# A minibinder against bacterial sigma cross-reacting protein 27A

A lone tyrosine sits in a loop at one end of the site on sigma cross-reacting protein 27A, the bacterial target, which may be represented here by a single domain. The site also takes in a short strand and the helices near both ends of the chain. All structures and binding effects described here were computed, and none was observed experimentally.

Target sequence: MDDDLARLTREMHKANKPIGFMCIAPALLPKLLDQQVRLTIGNDPDLGEVIDTMGGEPVICPVDDIVVDGEHKVVTTPAYMLAQSIGEAASGIDKLVSRVLDLTE

Starting binder sequence: NNNANPADADPIIVFAPESVSPGDYEELVRDIISLLREMARGRMSRREKERSLLRLGYKILRAMPRRRRELAAAQ

In silico complex, binder last:
């Protein structure tokens, strides 16, 4: 199942479709897309170093915001990496969904 | 019933977190793939896409909260 989803994701990205990721899932992006993608997993410096080592570009981001890589059309948000409730994560998810849809046209 | 029309700038994959139960994970992956195919057909309005993506995002979050520590440890 994971292999099929990974294949679909790479195919959609190659077709220049926008991609949104949340929580720990952005850590998959450097190897999944094999590109230096600007992304967030929140503000953990140790995890940021791991992302750097994997070939990503980690960006510090507060719980209520998103990080956008316009070149690769990738939008990420910390969600439960920083949030303690769904309500705290809601604004970031709202922004992620809105921005992904804006990037589709 | 073909797949996505590449000429349309179609929307995006929202990944499920890997730390949910195997049954919840399989359901979320099916939901993601189904929504992506529906959006790729080009029949959804922007408002319908937004509502569907938000619903999916919140469903993913509800599956995760008891696993926050495990998610951080899975780096």
């Amino acid at each position: 199942m994971d292999d099929d989803l990974a294949r679909l994701t790479r195919e959609m990205h190659k077709a220049n479709k926008p991609i949104g990721f949340m929580c720990i899932a952005p850590a998959l992006l450097p190897k999944l897309l094999d590109q230096q993608v600007r992304l967030t997993i929140g503000n953990d410096p140790d995890l940021g170093e791991v992302i750097d080592t994997m070939g990503g570009e980690p960006v510090i981001c507060p719980v209520d915001d998103i990080v956008v890589d316009g070149e690769h059309k990738v939008v990420t948000t910390p969600a439960y990496m920083l949030a303690q409730s769904i309500g705290e994560a809601a604004s970031g998810i709202d922004k992620l969904v809105s921005r992904v849809l804006d990037l589709t046209e | 019933n073909n797949n996505a029309n590449p000429a349309d700038a179609d929307p995006i994959i929202v990944f499920a977190p890997e730390s949910v139960s195997p049954g919840d994970y399989e359901e979320l992956v099916r939901d993601i793939i189904s929504l992506l195919r529906e959006m790729a057909r080009g029949r959804m309005s922007r408002r319908e896409k937004e509502r569907s993506l938000l619903r999916l995002g919140y469903k993913i979050l509800r599956a995760m909260p008891r696993r926050r520590r495990e998610l951080a440890a899975a780096q």

The 75-residue binder had an N-terminal loop, a strand and two helices. Its second helix made most of the starting contacts, running from the target's Leu101 to that tyrosine, Tyr80. Every mutation was in the binder, and each mutant was built from and compared with the current lead, initially the starting design.

## The N-terminal segment and first helix

One mutant had leucine in place of Ala9, a loop residue with no persistent target contact. It ranked worse and was set aside. The model could not place it reliably on the target. A larger hydrophobic group may be ill suited to this loop, but there were no contacts to test that idea.

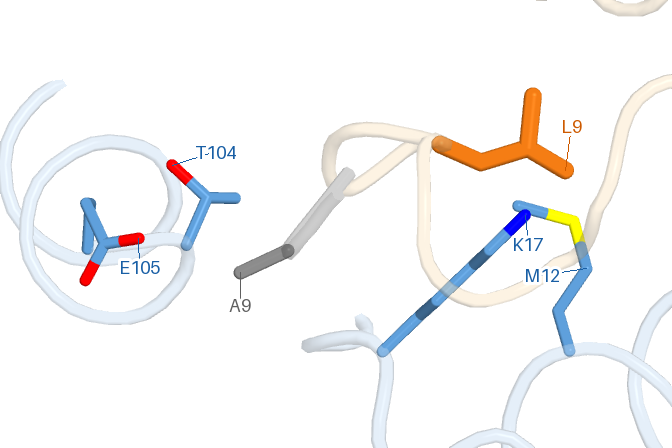
Leucine in place of Ala9, overlaid on the earlier pose, with the old side chain gray, the new one orange and target Met12, Lys17, Thr104 and Glu105 blue. The close-ups each come from a single predicted structure, whose polar contacts are dashed; the text goes by what most predictions agree on, which may be fewer bonds.

Valine in place of Ile12 was combined with isoleucine in place of Tyr25. Ile12, in the strand, had rested on target Ile19, and Tyr25, in the first helix, on target Asp2. The pair was predicted to impair binding severely, and no dependable pose emerged. Both mutations removed side-chain bulk from a contact, but their effects could not be separated.

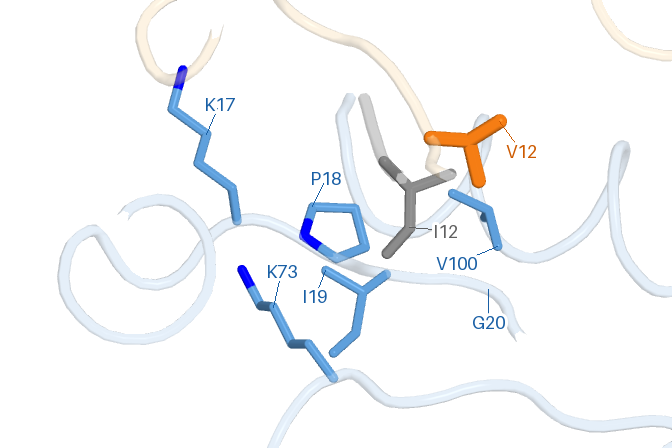
Valine in place of Ile12, with target Lys17 through Gly20, Lys73 and Val100.

Proline was put in place of Ala40, a first-helix residue that made no lasting contact with the target. By the model, this mutant was far less likely to bind, and its position on the target was uncertain. Proline lacks the amide hydrogen needed for helical hydrogen bonding, so it may have disturbed the binder's own fold.

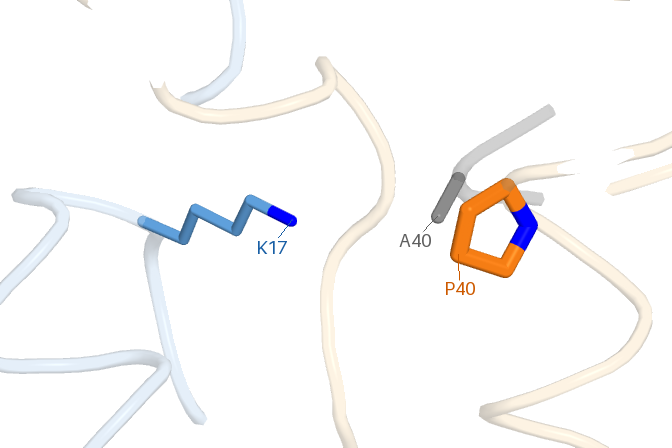
Proline in place of Ala40, with target Lys17.

## The second helix and the target's C-terminal helix

Arg46 lay against target Leu101 and formed a salt bridge with target Asp102. With alanine in place of Arg46, the binder ranked far worse and had no well-defined pose. Arginine offers both an aliphatic stem and a charged tip, and losing the two together probably removed an anchor at this end of the helix.

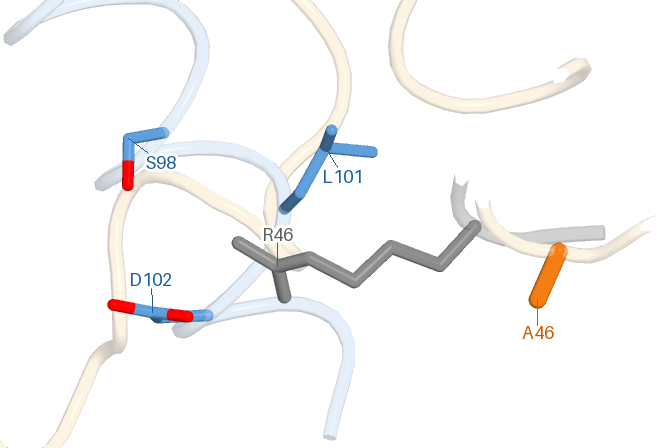
Alanine in place of Arg46, overlaid on the earlier pose, with target Ser98, Leu101 and Asp102.

One turn along, leucine was tried in place of Lys49, which also touched target Leu101. The mutant was predicted to bind much worse, and could not be docked with confidence. Although its neighbor on the target was hydrophobic, this position may need lysine's flexible reach or its solvent-friendly charge.

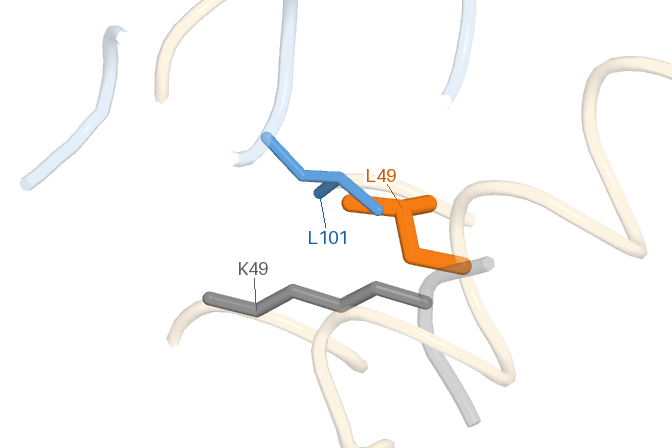
Leucine in place of Lys49, overlaid on the earlier pose, with target Leu101.

Isoleucine in place of Lys49 altered the same contact with target Leu101. It ranked worse than the current lead, though by less than leucine had, and again gave no reliable pose. Both results suggested that a branched, uncharged side chain was a poor substitute for lysine here.

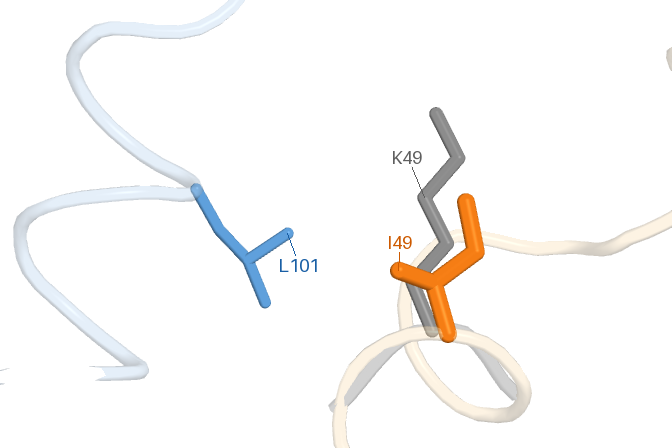
Isoleucine in place of Lys49, with target Leu101.

Another mutant carried alanine in place of Leu54, whose side chain lay across target Asp94 and Val97. This was predicted to impair binding, and the arrangement of the complex became uncertain. A methyl group was probably too short to cover that part of the target helix. The starting design remained the current lead.

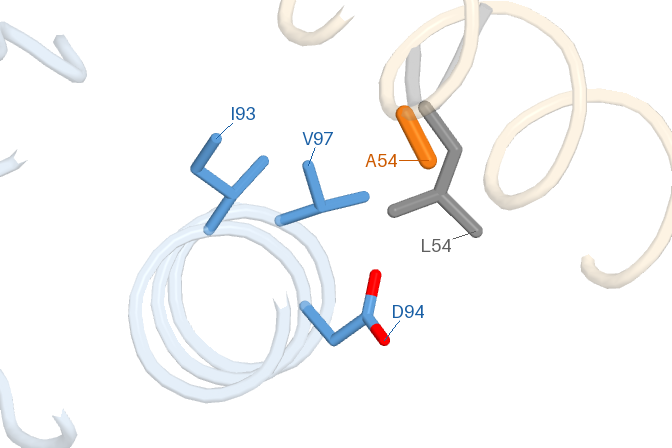
Alanine in place of Leu54, with target Ile93, Asp94 and Val97.

## The strand and the loop after it

Methionine was introduced in place of Val14, a strand residue that only grazed target Gly20 and Met22. The mutant ranked far better and became the current lead. Met14 reached target Leu5, Leu8, Thr9, Ile19 and Phe21, and its backbone formed a hydrogen bond with that of target Gly20. Binder Pro11 gained contacts with target Pro18 and Leu101, while the starting contacts of binder Ile12 and Tyr25 lapsed. The long, flexible side chain probably filled a hydrophobic space between the target's N-terminal helix and its strand, helping the two strands to pair.

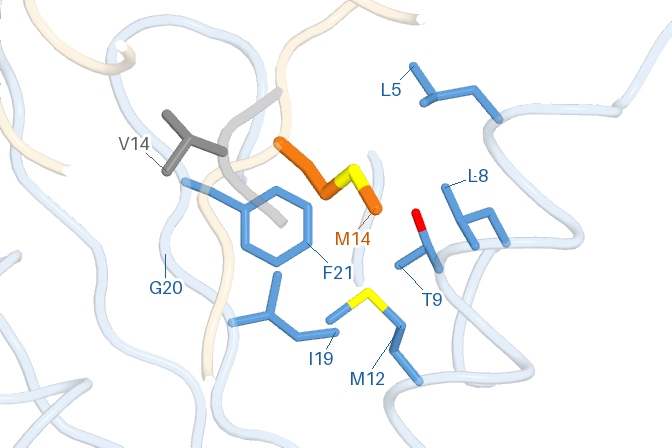
Methionine in place of Val14, with target Leu5, Leu8, Thr9, Met12 and Ile19 through Phe21.

In the following loop, tryptophan was tried in place of Glu18, which brushed target Leu28. The model judged this mutant much less likely to bind, and it was dropped. Trp18 did pack against target Ile24 and Leu28, and binder Tyr25 regained target Asp2. These added contacts did not explain the result, although the loop may have needed a charged or less bulky residue.

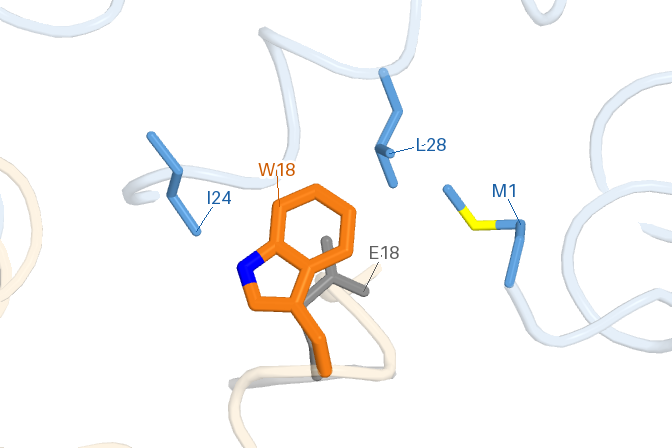
Tryptophan in place of Glu18, with target Met1, Ile24 and Leu28.

## The helix contacts and the N-terminal loop

Histidine in place of Val29 was paired with tryptophan in place of Pro65. Val29, in the first helix, had only skimmed target Leu5, and Pro65, in the second, had no steady contact in the current lead. Together they were predicted to improve binding, and both were carried forward. His29 packed against target Leu5, and Trp65 against target Tyr80 and Gln84. Binder Ile60 picked up target Met22, and binder Leu61 gained target Ala89 and a backbone hydrogen bond to target Tyr80. Binder Met14 lost target Leu5 and Thr9, and binder Tyr58 lost target Ile86. Larger rings may have closed gaps at both positions, and removing proline may have steadied the helix, but neither mutation was tested alone.

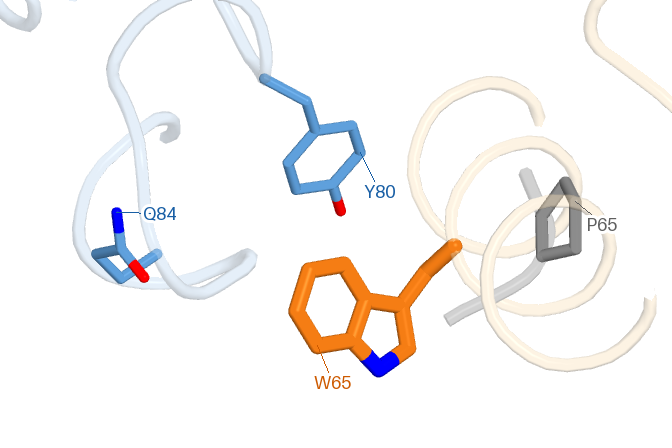
Tryptophan in place of Pro65, with the previous binder overlaid on the new pose and target Tyr80 and Gln84 shown.

Glutamate was put in place of Asp10, a loop residue in glancing contact with target Met12, Lys17 and Thr104. This mutant ranked worse and was not kept. Glu10 made the same faint contacts, while binder Arg46 lost a salt bridge to target Glu105 and binder Leu61 lost target Ala89. Extending the negative charge toward the target's acidic C-terminus may have been unfavorable, though the local contacts gave no clear explanation.

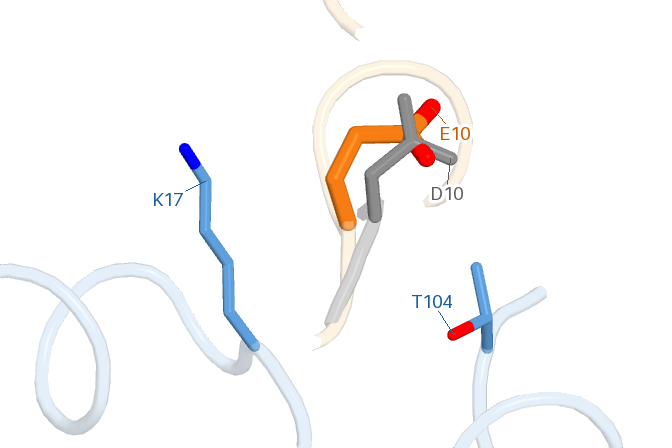
Glutamate in place of Asp10, with target Lys17 and Thr104.

Leu36, in the first helix, sat against target Leu8 and Met12. Phenylalanine in place of Leu36 was predicted to impair binding greatly. Phe36 retained only target Leu8. Binder Met14 recovered target Leu5, but binder Phe15 lost it, and binder Ile12 lost its backbone hydrogen bond with target Pro18. The rigid ring probably fitted poorly and disturbed the neighboring strand pairing, so leucine stayed.

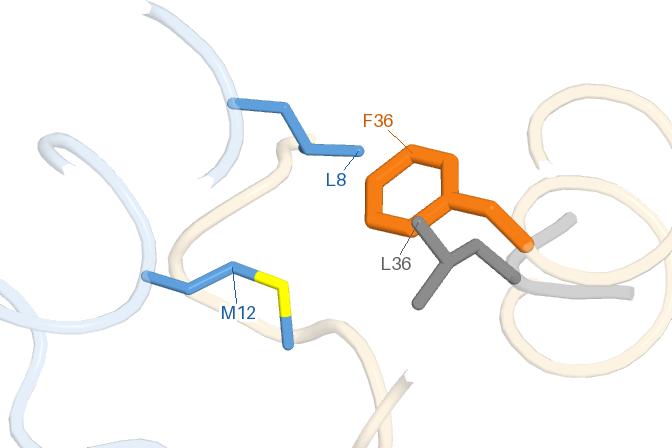
Phenylalanine in place of Leu36, with target Leu8 and Met12.

Alanine went in place of Pro11, which ended the N-terminal loop and touched target Pro18, Val100, Leu101 and Thr104. By the model, the mutant was more likely to bind, and it became the current lead. Ala11 kept only target Pro18, but binder Pro6 now reached target Leu8, and binder Ala7 met target Glu11 and made a backbone hydrogen bond to target Lys17. Binder Met14 gave up target Leu8 and Ile19, and binder Phe15 gave up target Leu5. Relaxing proline's backbone constraint may have let the loop settle along the target.

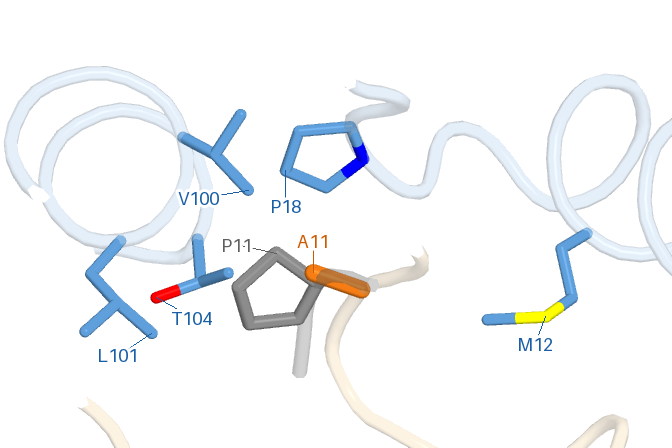
Alanine in place of Pro11, with target Met12, Pro18, Val100, Leu101 and Thr104.

## The middle of the second helix and its surroundings

Proline in place of Leu54 was combined with valine in place of Ile60. Leu54 now covered target Ile93, Asp94 and Val97, while Ile60 touched target Met22. The mutant ranked far worse and was discarded. Pro54 held only target Val97, whereas Val60 kept its contact. Binder Ile13 traded target Gly20 for Val100, binder Glu50 lost target Leu101, and binder Leu61 lost its hydrogen bond to target Tyr80. A proline-induced distortion of the helix was plausible, although valine could also have contributed.

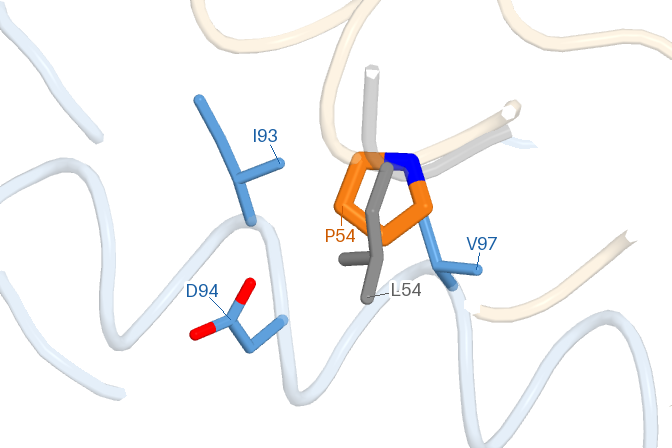
Proline in place of Leu54, with target Ile93, Asp94 and Val97.

Another pair was tyrosine in place of Pro6, which lay on target Leu8, and phenylalanine in place of Leu54, which spanned target Ile93, Asp94 and Val97. The resulting binder was predicted to bind worse and was not retained. Tyr6 still touched target Leu8, but Phe54 kept only target Asp94. Binder Phe15 regained target Leu5, while binder Ala7 lost target Glu11 and binder Met14 lost a backbone hydrogen bond with target Met22. As with the alanine and proline mutants, the result suggested that leucine's shape suited position 54, though the role of Tyr6 was unresolved.

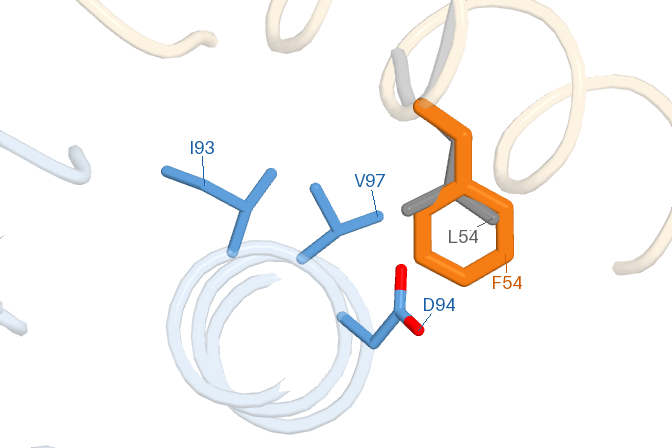
Phenylalanine in place of Leu54, with target Ile93, Asp94 and Val97.

Lysine was introduced in place of both Met14 and Gly57. Met14 packed against target Leu5 and Phe21 and paired through its backbone with target Gly20 and Met22; Gly57, in the second helix, lay just within reach of target Ile93. The model rated this mutant far less likely to bind. Lys14 preserved the backbone pairing and touched target Ala6, Phe21 and Leu32, while Lys57 met target Met22, Ile93 and Leu96. Among other shifts, binder Ile13 lost target Gly20 and Leu96, and binder Tyr58 lost its hydrogen bond to target Asp94. Placing charges among hydrophobic residues was probably costly, but neither lysine could be blamed individually, and neither was kept.

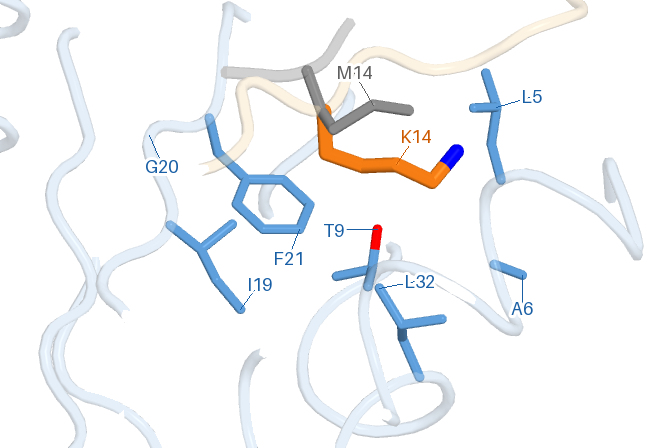
Lysine in place of Met14, with target Leu5, Ala6, Thr9, Ile19 through Phe21 and Leu32.

## The loop beside the target's Lys17 and Thr104

Glutamine was tried in place of Asp10, which by now rested on target Thr104. The ranking was essentially unchanged, and the current lead stood. Gln10 kept that contact, binder Met14 and Pro17 gained target Met1, and binder Ala11 lost target Pro18. Negative charge thus seemed dispensable here. The earlier glutamate may have suffered from combining length with charge, although it was tested in a different lead.

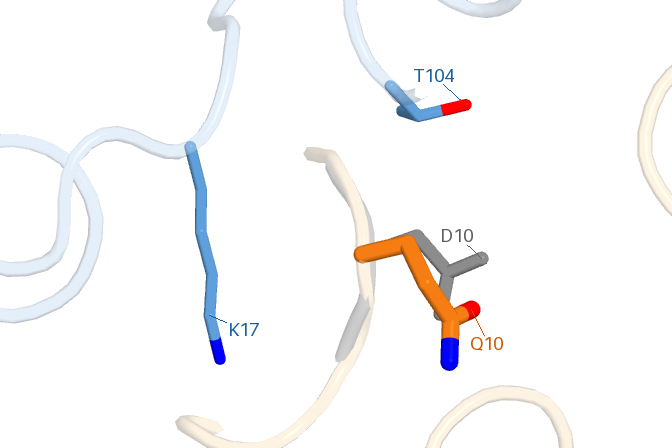
Glutamine in place of Asp10, with target Lys17 and Thr104.

Arginine was put in place of Asp8, a loop residue whose backbone formed a hydrogen bond to target Lys17. Predicted binding stayed about the same, and the mutation was not adopted. Arg8 preserved the bond, although binder Ala7 lost its own bond to target Lys17 and binder Ile13 lost target Leu96. The charge reversal was probably tolerated because this position bonded through its backbone.

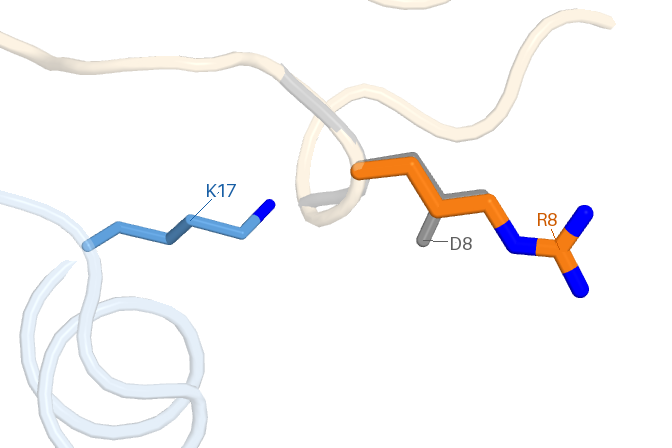
Arginine in place of Asp8, with target Lys17.

## The resulting interface

The best design carried alanine in place of Pro11, methionine in place of Val14, histidine in place of Val29 and tryptophan in place of Pro65. It ranked far better than the starting design, and its interface was modelled with confidence.

Final binder sequence: NNNANPADADAIIMFAPESVSPGDYEELHRDIISLLREMARGRMSRREKERSLLRLGYKILRAMWRRRRELAAAQ

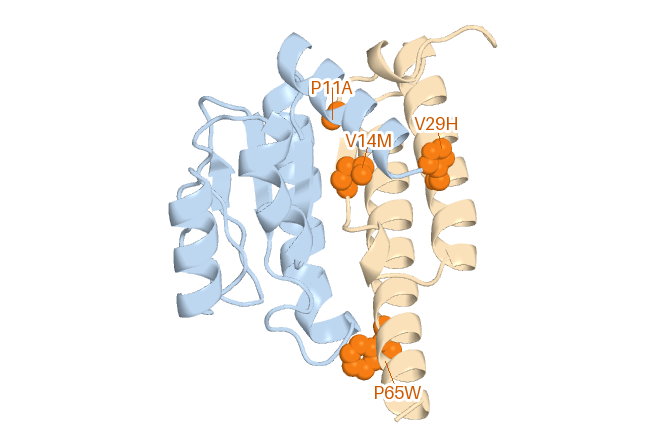
The whole final complex, with the target pale blue, the binder pale orange and side chains that differ from the start as orange spheres.

The predictions favored a binder strand that paired through Ile12 and Met14 with the backbone of target Pro18, Gly20 and Met22. A long, uncharged side chain at binder position 14, reaching target Leu5 and Phe21, gave the largest predicted gain. In the preceding loop, alanine was preferred to proline at position 11, and backbone groups engaged target Lys17. In the first helix, leucine at position 36 suited target Met12.

Along the second helix, the model favored Arg46 beside target Asp102 and Glu105, Lys49 against target Leu101, and Leu54 across target Ile93, Asp94 and Val97. Binder Leu53, Tyr58 and Leu61 also lined this face but were never varied. Trp65 at target Tyr80 was favored jointly with His29 at target Asp4 and Leu5.

The predictions argued against shortening binder Arg46 or Leu54, putting branched hydrophobic residues at position 49, and adding bulk at positions 9, 18 or 36. Glutamate at position 10, new helical prolines and paired lysines at the hydrophobic positions 14 and 57 were also disfavored. Extra contacts alone did not ensure better predicted binding, which appeared to depend on side chains matching the shape and polarity of the target surface.